Biochemist: The target is baculoviral IAP repeat-containing protein 5 isoform X1 from Orussus abietinus. The binder is a nanobody, numbered sequentially rather than by an antibody scheme.

Target: MSDSEINAILNVFCSQIENTFWKGGRLETYDHWPFKSSTNGCNPELMASAGFVAIGGEEEPDLVECFICLKQLDGWEANDNPWFEHHKHMPTCPFIALNKQNELTWTIEDFLHLLRDYYANRLARDMNQMLQKVKEKTCSLSKEIPKLYKNLPVET

Starting nanobody: QVQLQESGGGLVQAGGSLRLSCAASGNIDGINWFGWYRQAPGKERELVASITSDGTAIYADSVKGRFTISRDNAKNTVYLQMNSLKPEDTAVYYCAANVPEDSTEIDRASSGLDYWGQGTQVTVSS

The two are predicted to dock like this:
Amino acid sequence: MSDSEINAILNVFCSQIENTFWKGGRLETYDHWPFKSSTNGCNPELMASAGFVAIGGEEEPDLVECFICLKQLDGWEANDNPWFEHHKHMPTCPFIALNKQNELTWTIEDFLHLLRDYYANRLARDMNQMLQKVKEKTCSLSKEIPKLYKNLPVET
Amino acid sequence: QVQLQESGGGLVQAGGSLRLSCAASGNIDGINWFGWYRQAPGKERELVASITSDGTAIYADSVKGRFTISRDNAKNTVYLQMNSLKPEDTAVYYCAANVPEDSTEIDRASSGLDYWGQGTQVTVSS
């Protein structure tokens, strides 16, 4: 693969990154977060540094999701440490394994490994959602098939 | 099930060192997270350090650079090396372990852990 082909691929993937890939973008999602005091262990700055995106809005104000592993957590308490909770609940997360919360310290290799997992996990989630929808539609059809045949002469 | 047995606690002067051990036994397949917690009198239990099966370790800010968590997979034992001890480190230290669920469900952040040891006292005199 040529250098120009590599750069073209990188430009496509980098242009599709959501702002929540970066700590600053994740921090912007915390408008409804319940624990905003700077003395809270799970304040928005520390939540964003731990890789969490607030996704629940007003209805689920403490629901978060990791930007890499997509693990979802809620039920936060004011003194929780979000990096520790991330490590405890998803010890296999690539962001946890990198163990560099400060993105300014990332090498190009670190960034590319995270970017790979960012897209791979989102693709897997999207494909699993499509598979589940197919299963639900197929199950619904299989329940209708016996109804279509119930008036046929059947030798049981 | 799983039993966790701590050892290595005791009385030490400030500036000294201790090494805590936590031996895991029983049905330990699937355990991929260990943590050391501590609870000082009148305070809530707090996580001090944790380690994954691949060796990734994290630490509370209050102990960074002084404490080291490590794991010996052959002995199913987790260690906490505590150097440059301070009177503020005085607490009962607990070993804990977790079997993370392979789940798409939302988990509760401060949920309890699967397994706990009985604790070992560390006292640091000034």
């Amino acid at each position: 693969m040529s250098d120009s082909e590599i750069n073209a691929i990188l430009n496509v993937f980098c242009s599709q990154i959501e702002n929540t890939f970066w700590k600053g973008g994740r921090l912007e999602t915390y408008d409804h977060w319940p624990f905003k005091s700077s003395t809270n262990g799970c304040n928005p700055e520390l939540m964003a540094s731990a890789g969490f995106v607030a996704i629940g809005g007003e209805e689920e104000p403490d629901l978060v999701e990791c930007f890499i592993c997509l693990k979802q957590l809620d039920g936060w308490e004011a003194n929780d440490n979000p990096w520790f909770e991330h490590h405890k609940h998803m010890p296999t997360c690539p962001f946890i394994a990198l163990n560099k919360q400060n993105e300014l310290t990332w090498t190009i290799e670190d960034f590319l490994h995270l970017l790979r997992d960012y897209y791979a996990n989102r693709l897997a989630r999207d494909m699993n959602q499509m598979l589940q929808k197919v299963k639900e539609k197929t199950c619904s059809l299989s329940k209708e098939i016996p109804k279509l045949y119930k008036n046929l002469p059947v030798e049981t | 099930q799983v039993q966790l047995q701590e050892s290595g606690g005791g009385l030490v002067q400030a500036g000294g060192s201790l090494r805590l051990s936590c031996a895991a036994s029983g049905n330990i397949d699937g355990i991929n997270w260990f943590g050391w917690y501590r609870q000082a009198p009148g305070k809530e239990r707090e996580l001090v350090a944790s380690i994954t099966s691949d060796g990734t370790a994290i630490y509370a800010d209050s102990v960074k650079g002084r404490f080291t968590i490590s794991r010996d997979n052959a002995k199913n034992t987790v260690y906490l090396q505590m150097n440059s001890l301070k009177p503020e480190d005085t607490a009962v230290y607990y070993c804990a372990a977790n079997v993370p669920e392979d789940s798409t469900e939302i988990d509760r952040a401060s949920s309890g852990l699967d397994y706990w040891g009985q604790g070992t006292q560390v006292t640091v005199s000034s």

Where is the site?

Structural biologist: It spans the target's strand at K71, the following acidic loop, and the helix around H87. All structures and binding effects here come from computation, not experiment.

Biochemist: Each trial changes the reference, our best nanobody so far. Does D29S/N32D/I58L/S110G outperform the start? D29 has no steady contact; on the target, N32 touches P91, I58 touches W83, F84 and H87, and S110 touches E77.

Structural biologist: No, it is predicted to underperform. D32 and L58 keep the same partners, while G110 trades target E77 for a backbone hydrogen bond to E85. Glycine may loosen CDR3.

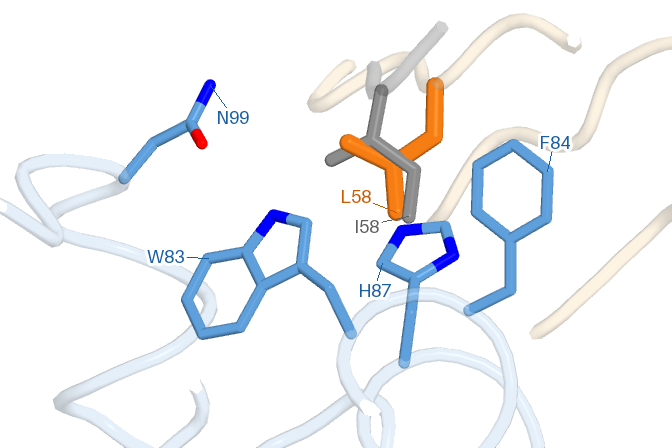
I58L beside target W83, F84 and H87, with the old side chain gray, the new orange and target residues blue. These views use one predicted model apiece and draw its polar contacts as dashes; the description keeps to bonds found in a majority of the models.

Biochemist: Evaluate I58P/D107Q/S110I: better, worse or equivalent? D107 salt-bridges target K71 and pairs backbones with Q72 and D74.

Structural biologist: A far worse predicted binder, with no reliable placement. Losing the bridge or distorting CDR2 with proline could be responsible.

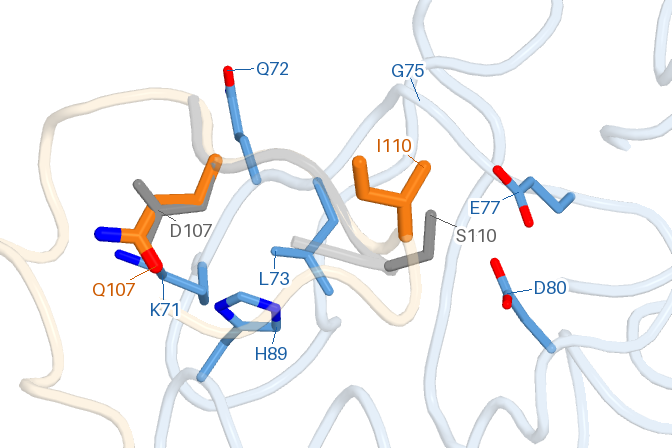
D107Q/S110I near target K71, Q72 and E77.

Biochemist: Is S50H/A57H likely to hurt? S50 hydrogen-bonds target H87, and A57's backbone bonds target N99.

Structural biologist: Yes, predicted binding suffers badly, leaving the pose uncertain. Histidine may be too bulky beside target H87.

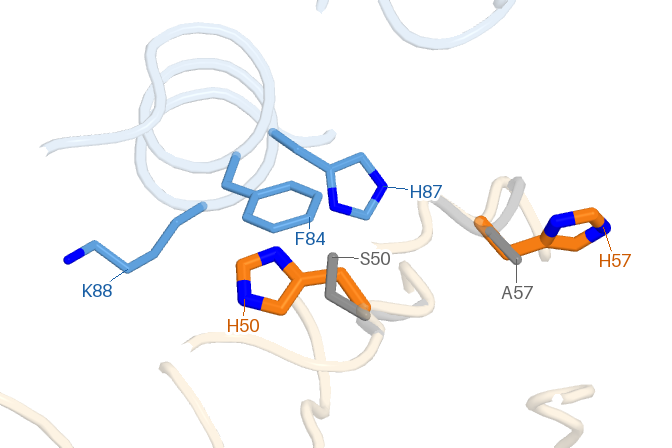
S50H/A57H overlaid on the reference pose, near target F84, H87 and K88.

Biochemist: If the reference acquires I58L/P100A/S110R, which way does binding move? P100 rests against target P91.

Structural biologist: Downward, in the model. R110 gains salt bridges to target E77 and D80, but A100 loses P91. Proline's packing or rigidity may outweigh those bridges.

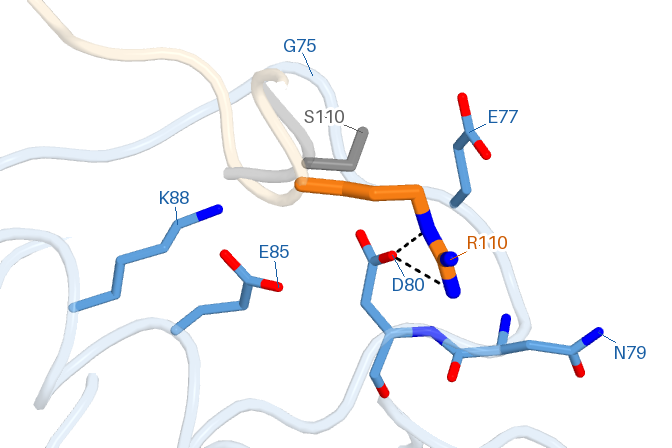
S110R near target E77 and D80.

Biochemist: Is Y59F/P100E/R108L/L113M worth pursuing? Y59 grazes target F84, R108's backbone bonds target H89, and L113 touches target K88.

Structural biologist: No, it is predicted to bind far worse. Without a dependable pose, contacts cannot say why.

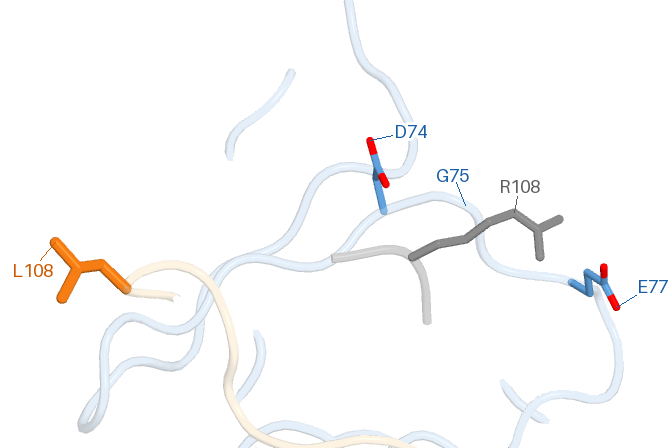
R108L overlaid on the reference pose, near target D74, G75 and E77.

Biochemist: Does D107Y/R108Y, replacing residues that meet target K71 and H89, outperform the reference?

Structural biologist: No, it greatly underperforms in prediction, with no convincing placement. Two large rings probably suit this charged surface poorly.

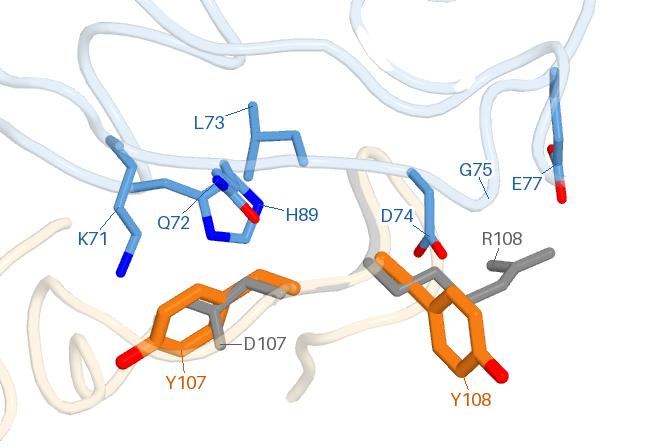
D107Y/R108Y near target K71, D74 and H89.

Biochemist: Evaluate T52S/I58L/A109L/S110R. T52 touches target H87 and P91; A109 touches target W76 and bonds D74 and H89 through its backbone.

Structural biologist: A far better predicted binder, and the new reference. L109 nestles among target L73, W76, D80 and E85, R110 bridges target E77 and D80, and S52 hydrogen-bonds target H87. Leucine plausibly fills space that alanine leaves empty, though no change is isolated.

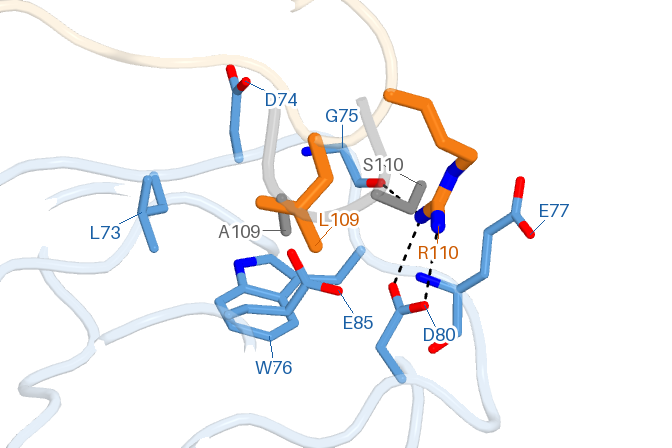
A109L/S110R near target L73, W76, E77 and D80.

Biochemist: Is N98R/S103V/T104Y likely to hurt? N98 now only brushes target K88, S103 grazes target K71, and T104 lacks a steady partner.

Structural biologist: No, it is predicted to help, and becomes the reference. R98 meets target K88 and H89, V103 touches target M90, and Y104 reaches R125 and N128 on another target helix. The broader footprint probably helps.

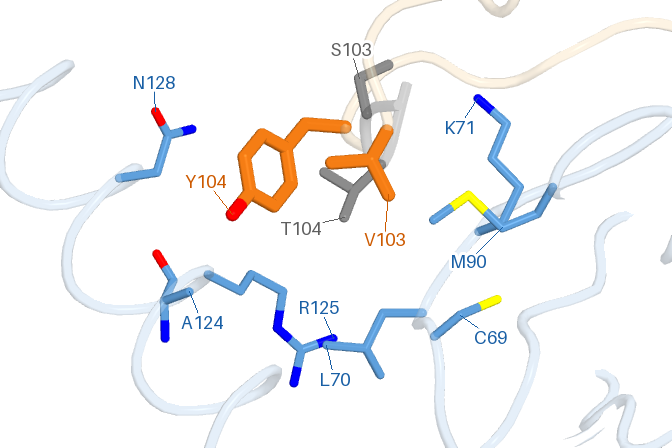
S103V/T104Y near target M90, R125 and N128.

Biochemist: With T56H/E105D/L109F, which way does binding move? T56 contacts target H87 and I96, E105's backbone bonds target K71, and L109 sits against target W76.

Structural biologist: Sharply downward, the model says. F109 still packs but loses backbone pairing with target D74, D105 loses the K71 bond, and S52 leaves target H87. The ring may be too large for the loop to sit closely.

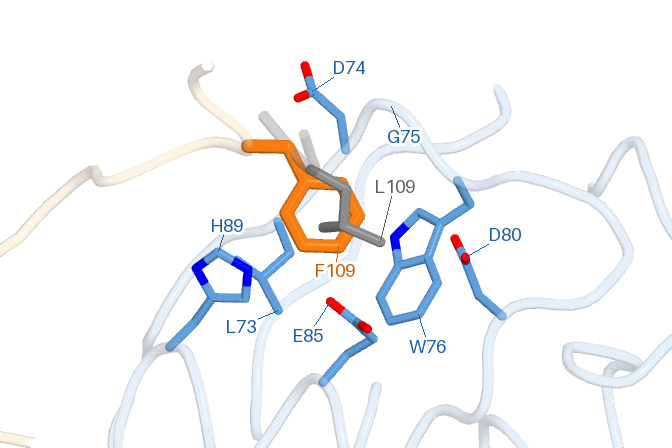
L109F near target L73, D74 and W76.

Biochemist: Is T56I/E105V worth pursuing? Both old residues bond the target through their backbones.

Structural biologist: Not for binding; the prediction is about unchanged, so the reference stays. Both bonds survive, presumably because they need no polar side chain.

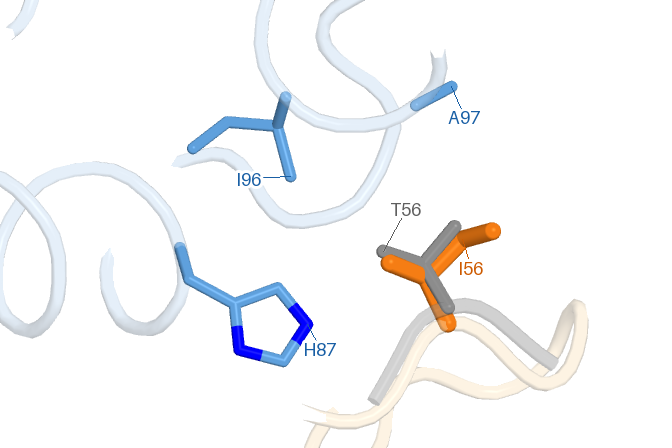
T56I near target H87, I96 and A97.

Biochemist: Does N32D/S53R outperform the reference? N32 touches target P91, while S53 has no lasting contact.

Structural biologist: No, they are predicted to perform alike, and neither change is kept. The similarly sized D32 still touches P91, and R53 finds no steady partner.

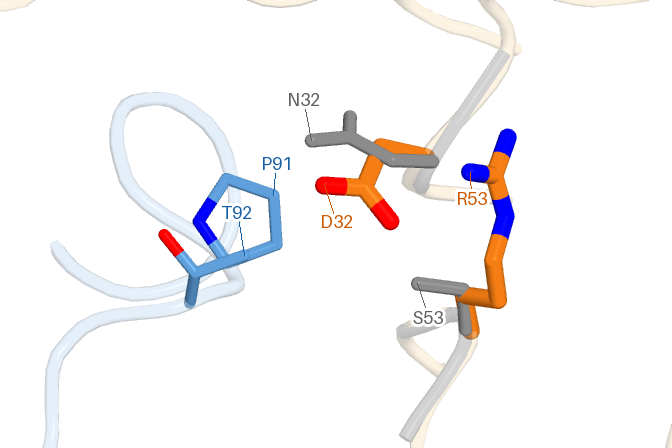
N32D/S53R near target P91 and T92.

Biochemist: Evaluate S52V/V103P/Y104F/D107T. The old residues contact target H87, M90, R125 and K71, respectively.

Structural biologist: A worse predicted binder. T107 keeps the backbone pairing but loses the salt bridge, V52 loses its hydrogen bond, and P103 only skims the target, although F104 still packs. These losses may add up.

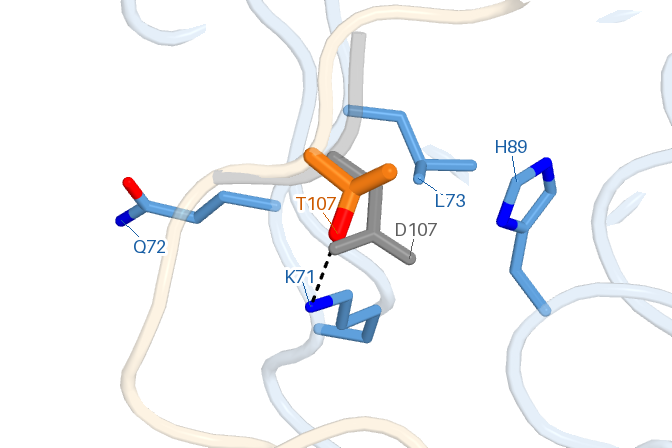
D107T near target K71, Q72 and H89.

Biochemist: Is E101R/L109K likely to hurt? E101 grazes target K71, and L109 lies against target L73 and W76.

Structural biologist: Yes, severely, by prediction, and no trustworthy pose emerges. Lysine may resist burial there, and arginine could repel target K71.

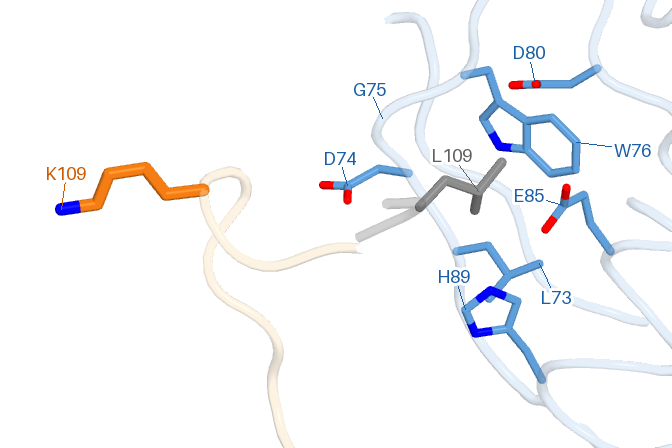
L109K overlaid on the reference pose, near target L73 and W76.

Biochemist: If the reference acquires E105V/S111D, where does binding go? E105's backbone bonds target K71; S111 now has no steady contact.

Structural biologist: Upward, in the model, making this the reference. V105 keeps the bond, D111 merely brushes target H89, and binder P100 regains target P91. These contacts do not clearly explain the gain.

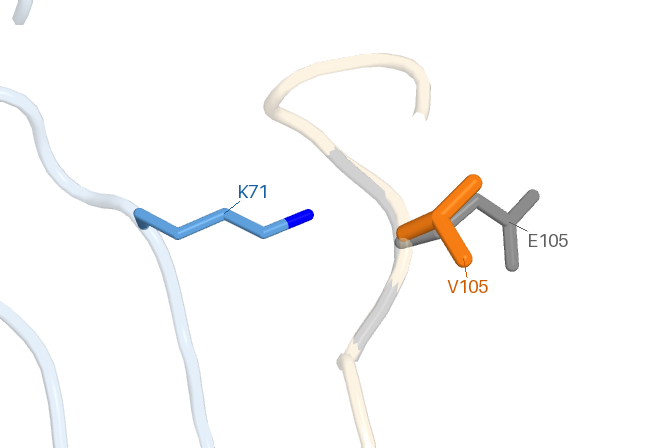
E105V beside target K71.

Biochemist: Is Y104N/I106K worth pursuing? Y104 touches target R125 and N128 and bonds the backbone of A124 and R125; I106 touches target L63, Q72 and L73.

Structural biologist: No, predicted binding is worse. K106 gains salt bridges to target E60 and D74 but loses L73, and N104 loses hold of the helix. The new bridges apparently cannot replace that packing.

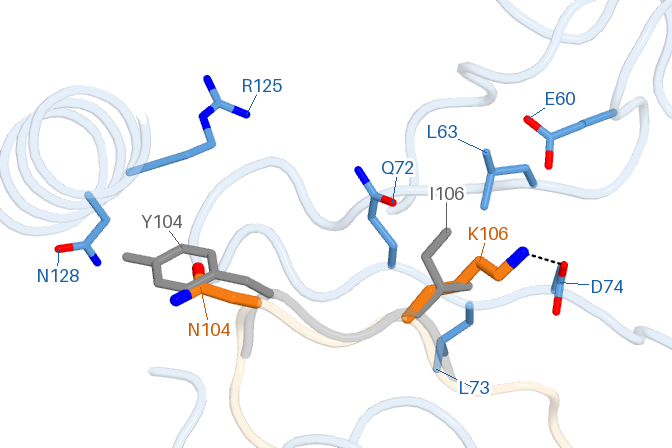
Y104N/I106K near target E60, D74, R125 and N128.

Biochemist: Does L58I/Y104R/R110W/D114N outperform the reference? L58 and Y104 lie against target helices, R110 bridges target E77 and D80, and D114 bridges target K88.

Structural biologist: No, it is predicted to underperform badly, without a credible placement. Removing salt bridges while putting positive charge beside target R125 may explain it.

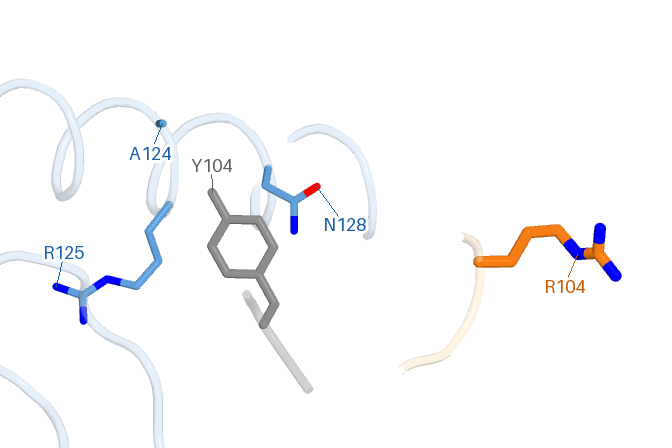
Y104R overlaid on the reference pose, near target A124, R125 and N128.

Biochemist: Evaluate N32L/W33S/S50Q/I106S. W33 covers target H87, K88 and P91; the others meet target P91, H87 and L63, respectively.

Structural biologist: A far worse predicted binder, with an unresolved pose. The two serines probably give up substantial packing, and Q50 may crowd target H87.

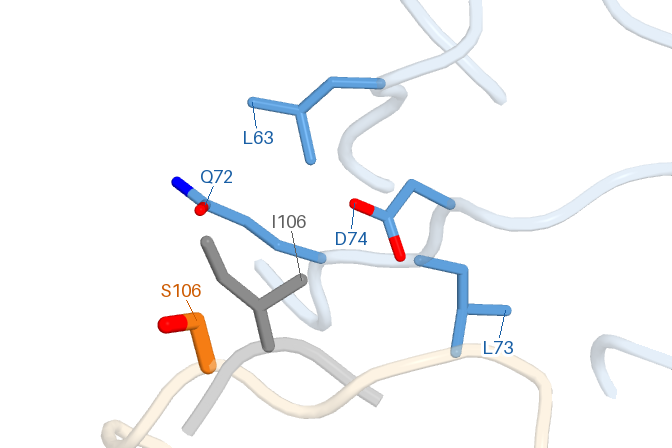
I106S near target L63, Q72 and L73.

Biochemist: Is L109I/D114F likely to hurt? L109's target contacts include W76 and D80, and D114 pairs with target K88.

Structural biologist: Yes, it is expected to weaken binding. F114 touches K88 without a salt bridge, and I109 trades target D80 for G75. Either change could contribute.

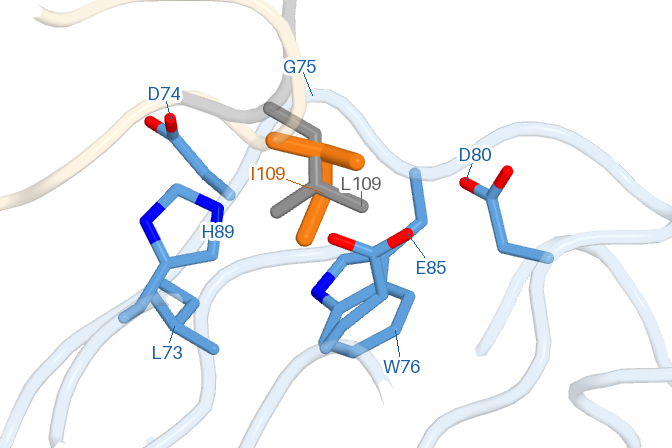
L109I near target L73, G75, W76 and D80.

Biochemist: Which design is best overall?

Structural biologist: The one carrying T52S/I58L/N98R/S103V/T104Y/E105V/A109L/S110R/S111D. It is predicted to bind far better than the start, with a confidently modelled interface.

Final nanobody: QVQLQESGGGLVQAGGSLRLSCAASGNIDGINWFGWYRQAPGKERELVASISSDGTALYADSVKGRFTISRDNAKNTVYLQMNSLKPEDTAVYYCAARVPEDVYVIDRLRDGLDYWGQGTQVTVSS

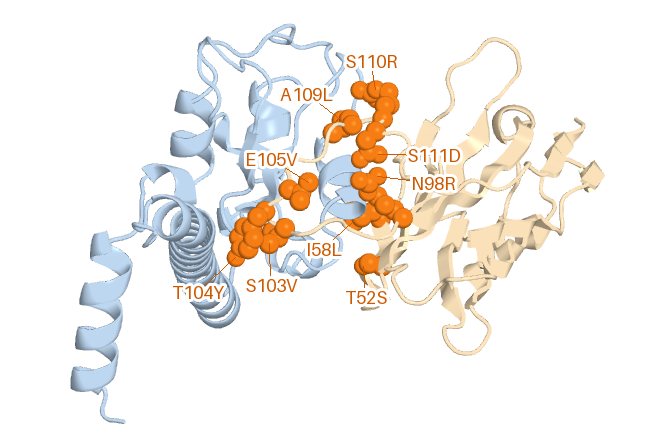
The final complex, with the target pale blue, the binder pale orange and changed side chains as orange spheres.

Biochemist: What does this target want from a binder?

Structural biologist: Because changes come in groups, individual preferences are inferences. The predictions favor a CDR3 that pairs backbones with target Q72 and D74 and matches nearby charges: D107 for target K71, R110 for target E77 and D80, and D114 for target K88.

They also favor fitted packing: L109 against target W76, I106 against target L63, V103 against target M90, and Y104 along the target's R125 helix. Around target H87, they favor the binder's large W33, aliphatic L58 and small, polar S50 and S52.

They argue against a ring or lysine at binder position 109, bulk at 50, replacing P100, losing the acids at 107 and 114, or exchanging the packing residues at 33, 104 and 106 for small polar or charged ones.